# Designing a minibinder for a Silvanigrellaceae protein-tyrosine-phosphatase

The target is a protein-tyrosine-phosphatase from Silvanigrellaceae.

Target sequence: MEKINSILVVCLGNICRSPYAEYKLKELLKNKNQQNINVSSAGIYAMVGEKAHELSIQVGQERGLNLNAHIARQLNNKLIFENDLILVMDTAQKNRIEENYAAAKGKVRCLGEFRNQSVQDPYGKPYSAYEEMAHLVDDCLNDWVNEILV

Starting binder sequence: NLGEYISREDAEALHERLIELIKEAANVDIEAFEKYMKEEYELIARLKANGKLDLAKDLNERMYYAFQ

Computed backbone of the complex, before any changes:
């Protein structure tokens, strides 16, 4: 993989999946002494200005992450341009971003691509869906850290 | 103007119009899409500045389900 200095994680609303993934990835990179790699998140149709969903905050807290500082923000061309790797939740999101943003070409990868899995949207579902999301995201991000640092 | 008053009825009408424009621009005209998304964001912020926190949250959620 080409050298990656900045990673943007994208989901639909930027309140459930991508805030959790952002904070988890920051933790994994910190544990590898790679804090020089910038990590941030955004939404395709973000709930701009909202905090992370309470259940994402809860599942993060149970896993040692503090999502309380997260504020949802809208994906735009500047964010696409500024990042080397854009991680999305499924192929539909990948296609949507690549169709809308010329600068995204060659940068967009599915978070679960090494496992052939999509990260399902837990919004509006019980806490168990957030636990399943967190478990899968943790595994996928471990895959990505190994890919990035090789 | 984020501090400028807006009625619930006007905010909802503007929101519905913006959602239509965003849908029309999506996958067709990225500059228009970004413009209308920014206008929707500004509407939400304006509602918050006016103390209409429940409406701001409701419109944010409506946008989420419109594009789900």
């Amino acid at each position: 993989m080409e050298k990656i200095n900045s990673i943007l994680v994208v989901c639909l609303g930027n309140i459930c999946r991508s805030p959790y993934a952002e904070y988890k990835l920051k933790e994994l990179l910190k544990n590898k002494n790679q804090q020089n790699i910038n990590v941030s998140s955004a939404g395709i149709y973000a709930m701009v200005g909202e905090k992370a969903h309470e259940l994402s905050i809860q599942v993060g807290q149970e896993r040692g992450l503090n999502l309380n500082a997260h504020i949802a923000r809208q994906l735009n061309n500047k964010l696409i341009f500024e990042n080397d790797l854009i991680l999305v939740m499924d192929t539909a999101q990948k296609n949507r971003i690549e169709e809308n943003y010329a600068a995204a070409k060659g940068k967009v990868r599915c978070l679960g691509e090494f496992r052939n899995q999509s990260v399902q949207d837990p919004y509006g579902k019980p806490y168990s869906a957030y636990e399943e999301m967190a478990h899968l995201v943790d595994d996928c991000l471990n895959d990505w850290v190994n890919e990035i640092l090789v | 103007n984020l501090g400028e008053y807006i009625s619930r009825e006007d905010a909802e009408a503007l929101h519905e119009r913006l959602i239509e424009l965003i849908k029309e621009a999506a996958n067709v005209d990225i500059e228009a899409f970004e413009k209308y998304m920014k206008e929707e964001y500004e509407l939400i912020a304006r509602l918050k500045a006016n103390g209409k926190l429940d409406l701001a949250k409701d419109l944010n959620e409506r946008m989420y389900y419109a594009f789900q």

Every structure and outcome here is a computer prediction, and none is a measurement.

## Design 1: E20A

The starting binder is our first template, the best design so far. E20A shortens a glutamate in its first helix that has no lasting contact with the target. Is this version predicted to be a better binder?

No, the two are on par. Alanine also stays clear of the target and suits a helix, so the swap probably disturbs little. The template is unchanged.

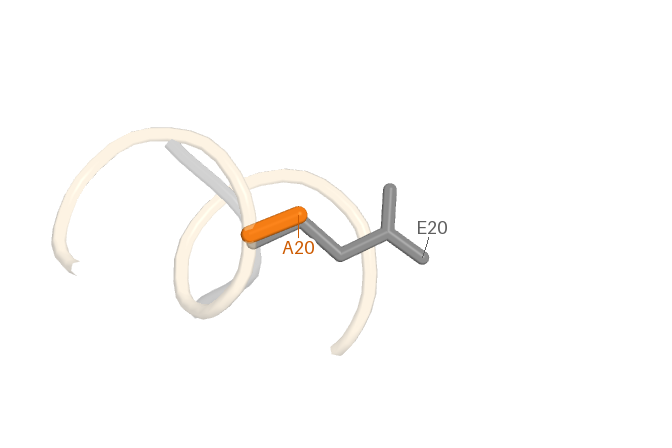
Close-up of E20A, with the old side chain gray and the new one orange; target residues, blue in these views, are too distant to appear here. Dashes in these pictures mark polar contacts in a single prediction; the discussion ignores those that don't recur across predictions.

## Design 2: M63Y

M63Y replaces a methionine in the binder's third helix that only grazes the target's Y45 and A46. In what direction, if any, does predicted binding move?

Sharply upward. Y63 lies against the target's Y45 and M47 and hydrogen-bonds to the backbone of Y45. Its ring probably fills space that methionine leaves open, while its hydroxyl can fix it to the loop.

The surroundings adjust too. The binder's N60 gains a hydrogen bond to target E50, and its Y64 settles against target I15 and D121. Binder I30, E34 and M37 lose contacts with target N100, N77 and Q74, respectively. This design becomes the template.

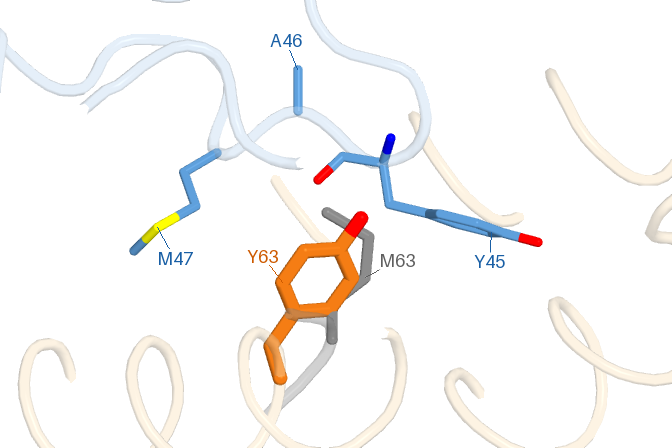
M63Y beside the target's Y45, A46 and M47.

## Design 3: E34D

E34D shortens an acidic side chain in the binder's second helix, where it brushes the target's N76. How should this variant rank against the template in predicted binding?

Below it. D34 keeps no regular contact with the target, and the binder's Y64 loses touch with target I15. Aspartate's shorter reach and weaker preference for helices may contribute. E34 stays.

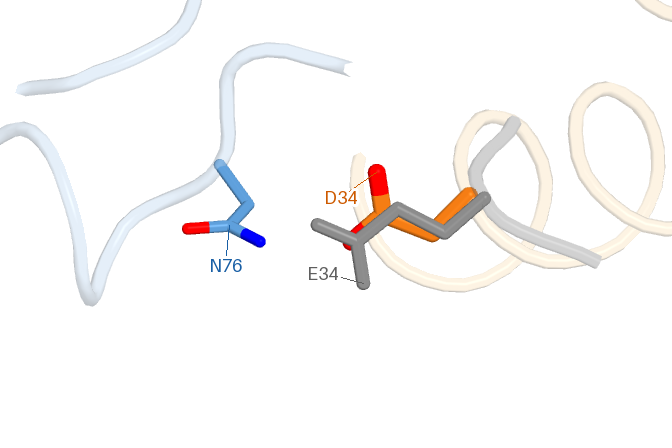
E34D near the target's N76.

## Design 4: I44K

I44K puts a positive charge in the binder's second helix, replacing an isoleucine that lightly touches the target's E50. Does the model make this a better binder?

No, a poorer one. Opposite charges might seem a natural match, but K44 forms no lasting contact with E50 or any other target residue. Isoleucine may instead help support the binder's own fold. We keep it.

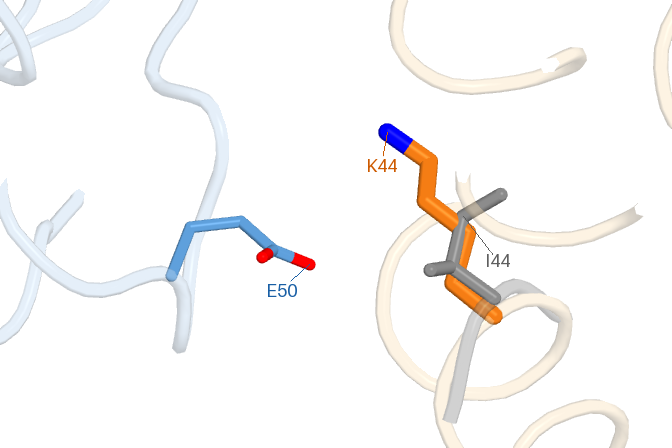
I44K near the target's E50.

## Design 5: E61T

E61T changes a glutamate in the binder's third helix that, in the current template, only skims the target's Y123. Which way, if at all, is binding expected to move?

Upward. T61 hydrogen-bonds to Y123. That bond could help, but so could having a compact, uncharged side chain beside the aromatic ring, and this comparison cannot separate the two. The template now carries M63Y and E61T.

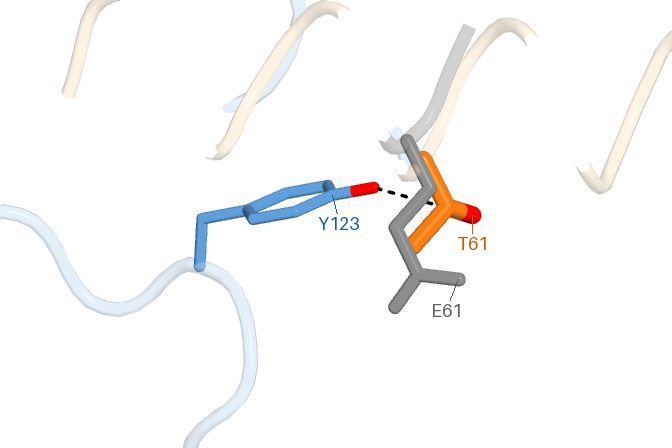
E61T beside the target's Y123.

## Design 6: M37T

M37T replaces a methionine in the binder's second helix that rests against the target's Y45. Where should the variant rank in predicted binding?

Far below the template. T37 leaves Y45 and just reaches target Q74. The binder's Y63 loses its backbone hydrogen bond to Y45 and its contact with target M47, while binder Y64 shifts from target I15 to G13. Binder E34 regains a hydrogen bond to the backbone of target N77, but that does not compensate. The long, nonpolar methionine probably helps seat Y45 where Y63 can engage it, and it stays.

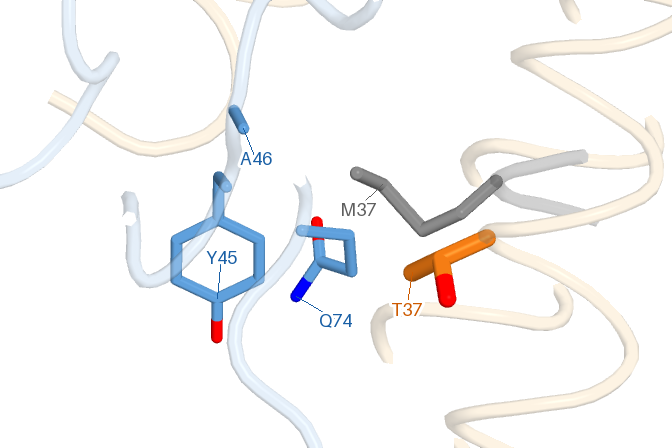
M37T with the target's Y45, A46 and Q74.

## Design 7: K48R

K48R keeps the positive charge at a position in the binder's second helix that forms a salt bridge with the target's E50. Is the arginine version a better binder in the prediction?

No, it is a much poorer one. Locally it looks attractive: R48 retains the salt bridge, touches target G49 and hydrogen-bonds to the backbone of target V48. The binder's Y41 and Y64 also pick up target Q74 and G13, respectively.

However, binder I22 loses target Y45, and binder Y63 loses both its hydrogen bond to Y45 and its contact with M47. Accommodating the bulkier arginine seems to shift the binder at the expense of more valuable interactions. K48 remains.

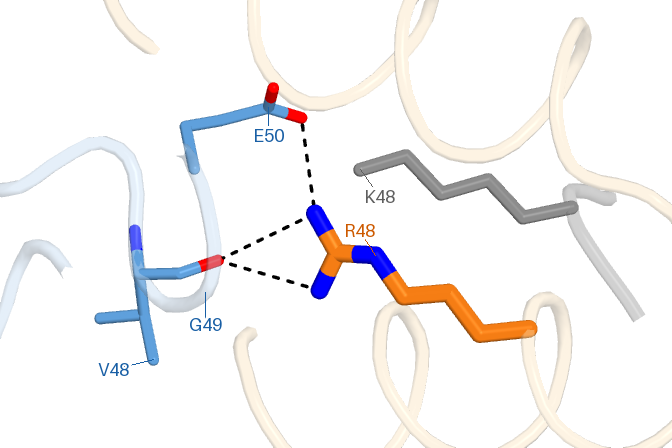
K48R beside the target's V48, G49 and E50.

## Design 8: Y5P

Y5P places proline in a loop near the binder's N-terminus, where the tyrosine has no persistent contact with the target. In what direction, if any, does computed binding move?

It stays put. P5 makes no regular contact either, and the loop apparently tolerates its rigid backbone. The template stands.

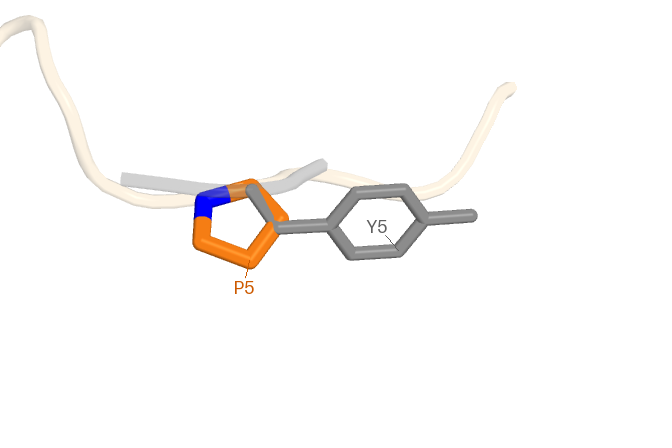
Y5P, with no target residue near enough to draw.

## Design 9: E34D

E34D returns, now on the template containing T61. The binder's E34 still brushes the target's N76. How should its predicted binding rank this time?

Level with the template. D34 again loses the light contact, but now no loss appears elsewhere. The earlier penalty may depend on the background or reflect variation between predictions, so the N76 contact itself seems to matter little. We keep E34.

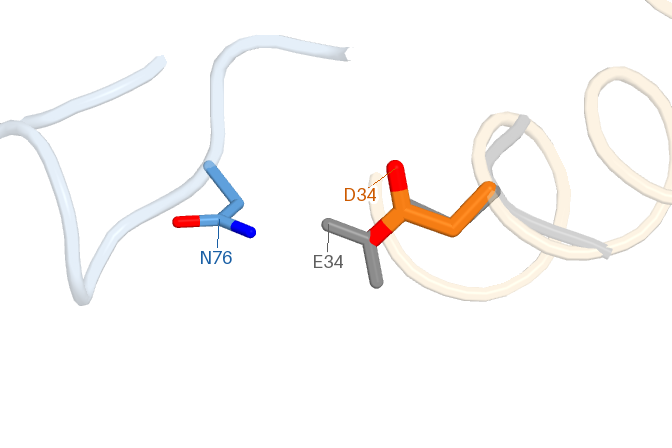
E34D near the target's N76, in the binder carrying T61.

## Design 10: Y64F

Y64F removes a hydroxyl from the binder's third helix. Y64 nestles among the target's L12, I15, M47, D121 and Y123, and hydrogen-bonds to D121. Is this version expected to be a better binder?

No, a far poorer one. F64 still touches L12, M47 and Y123 and adds G13, while binder Y63 picks up target A46. But the hydrogen bond is gone, along with the packing against I15 and D121. The hydroxyl likely anchors the ring in this pocket, so Y64 is retained.

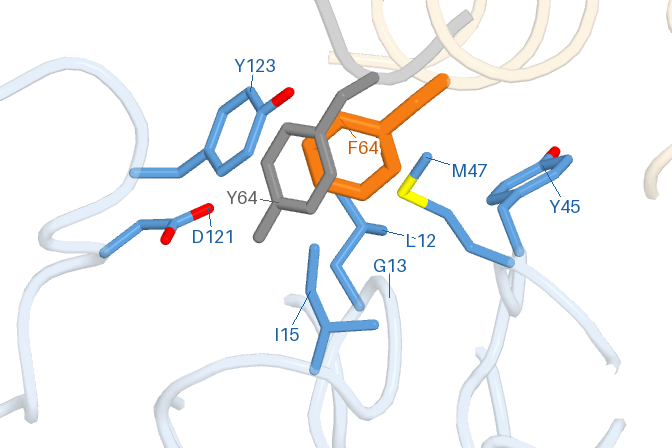
Y64F among the target's L12, G13, I15, Y45, M47, D121 and Y123.

## Design 11: E16K

E16K reverses a charge in the binder's first helix, at a position with no sustained target contact. Where does that move predicted binding, if anywhere?

Downward. K16 makes no sustained contact either, so the contacts do not explain the result. An effect on overall charge or helix stability is possible. The change is dropped.

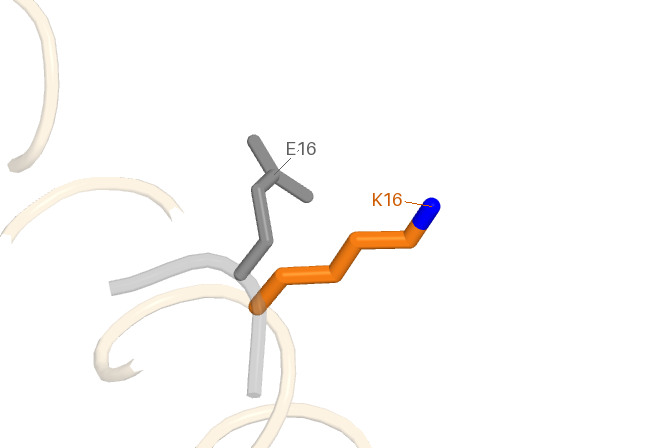
E16K, with no target residue within drawing distance.

## Design 12: Y64K

Y64K puts a flexible, positive side chain in place of the binder tyrosine that sits between the target's L12, I15, M47 and Y123 and hydrogen-bonds to D121. How should it rank in modelled binding?

Far below the template. The model cannot place this binder with confidence, so its contacts are uncertain. Lysine could in principle pair with D121, but taken with Y64F, the result suggests that the pocket needs both a ring and a hydroxyl. Y64 stays.

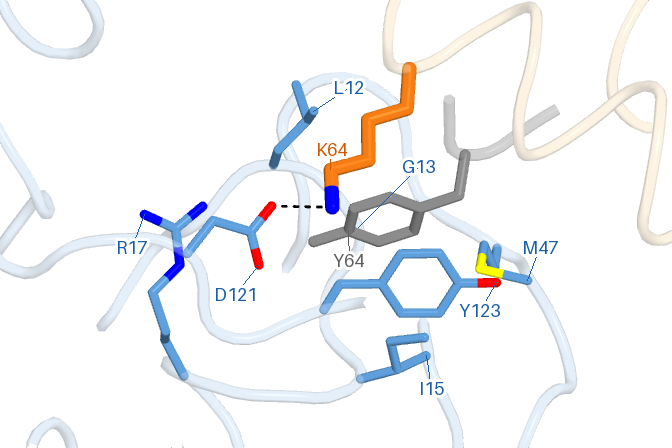
Y64K with the target's L12, G13, I15, R17, M47, D121 and Y123.

## Design 13: Q68S

Q68S shortens the binder's last residue, which lightly touches the target's L12, D121 and Y123. Is the serine version predicted to be a better binder?

No, it is poorer. S68 only brushes L12. Glutamine's longer reach may help cover the rim of the pocket holding binder Y64, even through faint contacts. We keep Q68.

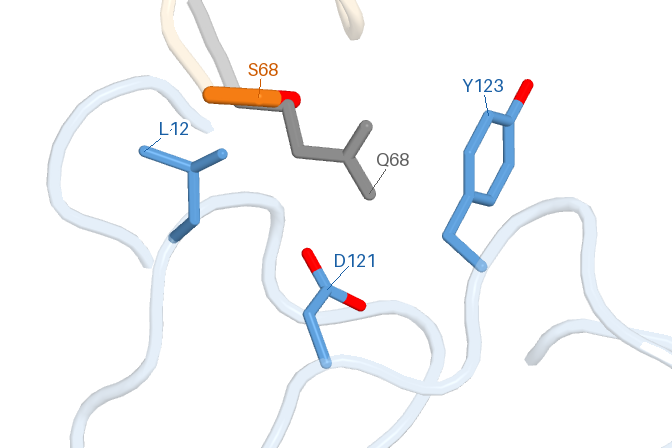
Q68S near the target's L12, D121 and Y123.

## Design 14: I44F

I44F brings an aromatic ring to the binder's second helix, where isoleucine grazes the target's E50. In what direction, if any, is binding predicted to move?

Steeply downward. F44 finds no stable partner on the target, and binder Y63 loses its hydrogen bond to the backbone of target Y45. Since both lysine and phenylalanine fare worse, isoleucine's compact, branched, nonpolar shape may be what keeps the binder's helices in position. I44 remains.

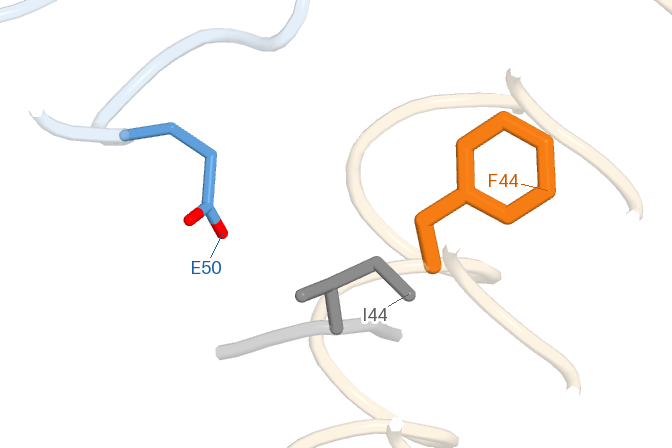
I44F near the target's E50.

## Design 15: M37S

M37S substitutes a small polar residue for the binder methionine lying against the target's Y45. Where should this design rank in computed binding?

Well below the template, by a large margin. S37 has no lasting target contact, and binder Y63 again loses its hydrogen bond to Y45. Threonine and serine give up the same support, strengthening the inference that this position needs nonpolar reach. M37 is kept.

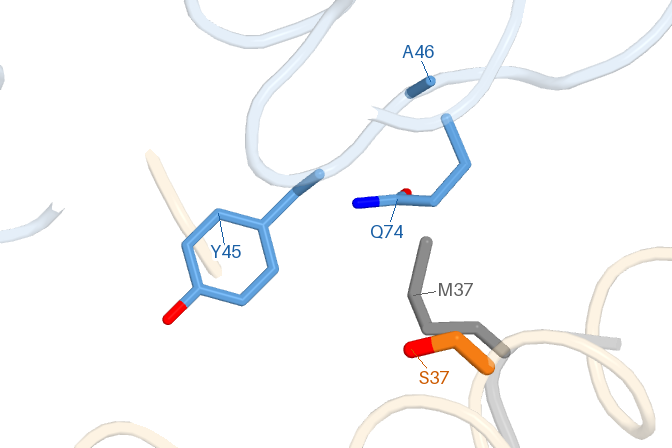
M37S with the target's Y45, A46 and Q74.

## Design 16: T61V

T61V swaps a hydroxyl for a methyl group on the binder threonine that hydrogen-bonds to the target's Y123. Does the prediction make this a better binder?

No, they are on par. V61 has nearly the same shape but only skims Y123, with no hydrogen bond. The bond therefore seems dispensable, and threonine's advantage over glutamate more likely comes from shape or lack of charge. The template keeps T61.

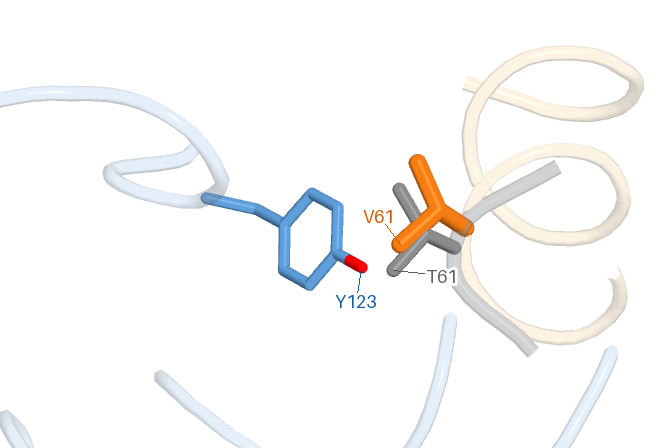
T61V beside the target's Y123.

## Design 17: T61D

T61D puts a short acidic side chain at the same binder position, where threonine hydrogen-bonds to the target's Y123. Which way, if any, does predicted binding go?

Downward, even though D61 also hydrogen-bonds to Y123. Both acids rank below threonine while valine matches it, suggesting that this spot prefers a small, branched, neutral residue. T61 stays.

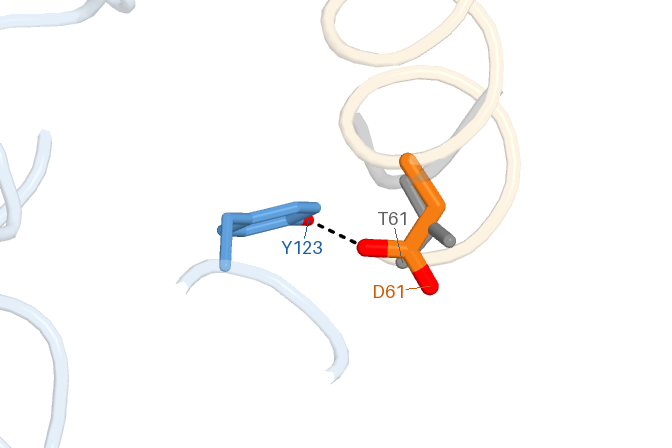
T61D beside the target's Y123.

## What the predictions favor

The best design carries M63Y and E61T. It has a confidently modelled interface and is predicted to bind far better than the starting binder.

Final binder sequence: NLGEYISREDAEALHERLIELIKEAANVDIEAFEKYMKEEYELIARLKANGKLDLAKDLNTRYYYAFQ

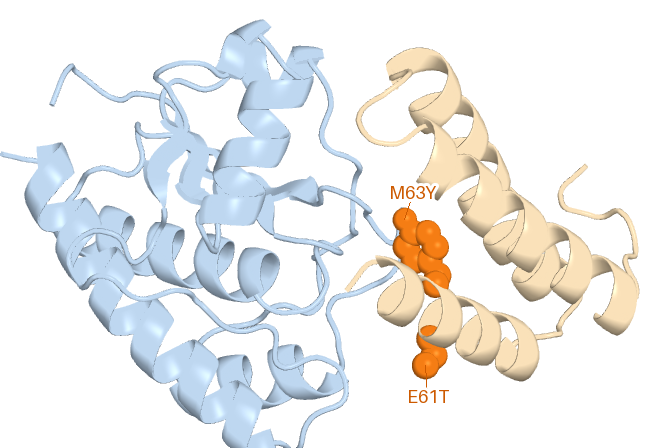
The final complex, with the target pale blue, the binder pale orange and the changed side chains, T61 and Y63, as orange spheres.

The predictions favor tyrosines at binder positions 63 and 64. Y63 lies against target Y45 and M47 and bonds to the Y45 backbone. Y64 fills the pocket lined by target L12, I15, M47 and Y123 and bonds to D121. Target Y45 is also surrounded by the binder's nonpolar I22, A26, F33, M37 and F67. Of these, only M37 is tested, and it appears to need its length.

Around this core, the model prefers a small neutral residue at binder position 61, lysine at 48 to pair with target E50, isoleucine at 44 and glutamine at 68. Binder positions 5 and 20 tolerate the changes tried.

The predictions argue against short polar residues at binder position 37, acids at 61, lysine at 16, lysine or phenylalanine at 44, and losing the hydroxyl at 64. They also warn against trading central contacts for new ones at the edge, as arginine at 48 does. This target appears to want a snugly enclosed Y45 and a pair of well-anchored binder tyrosines.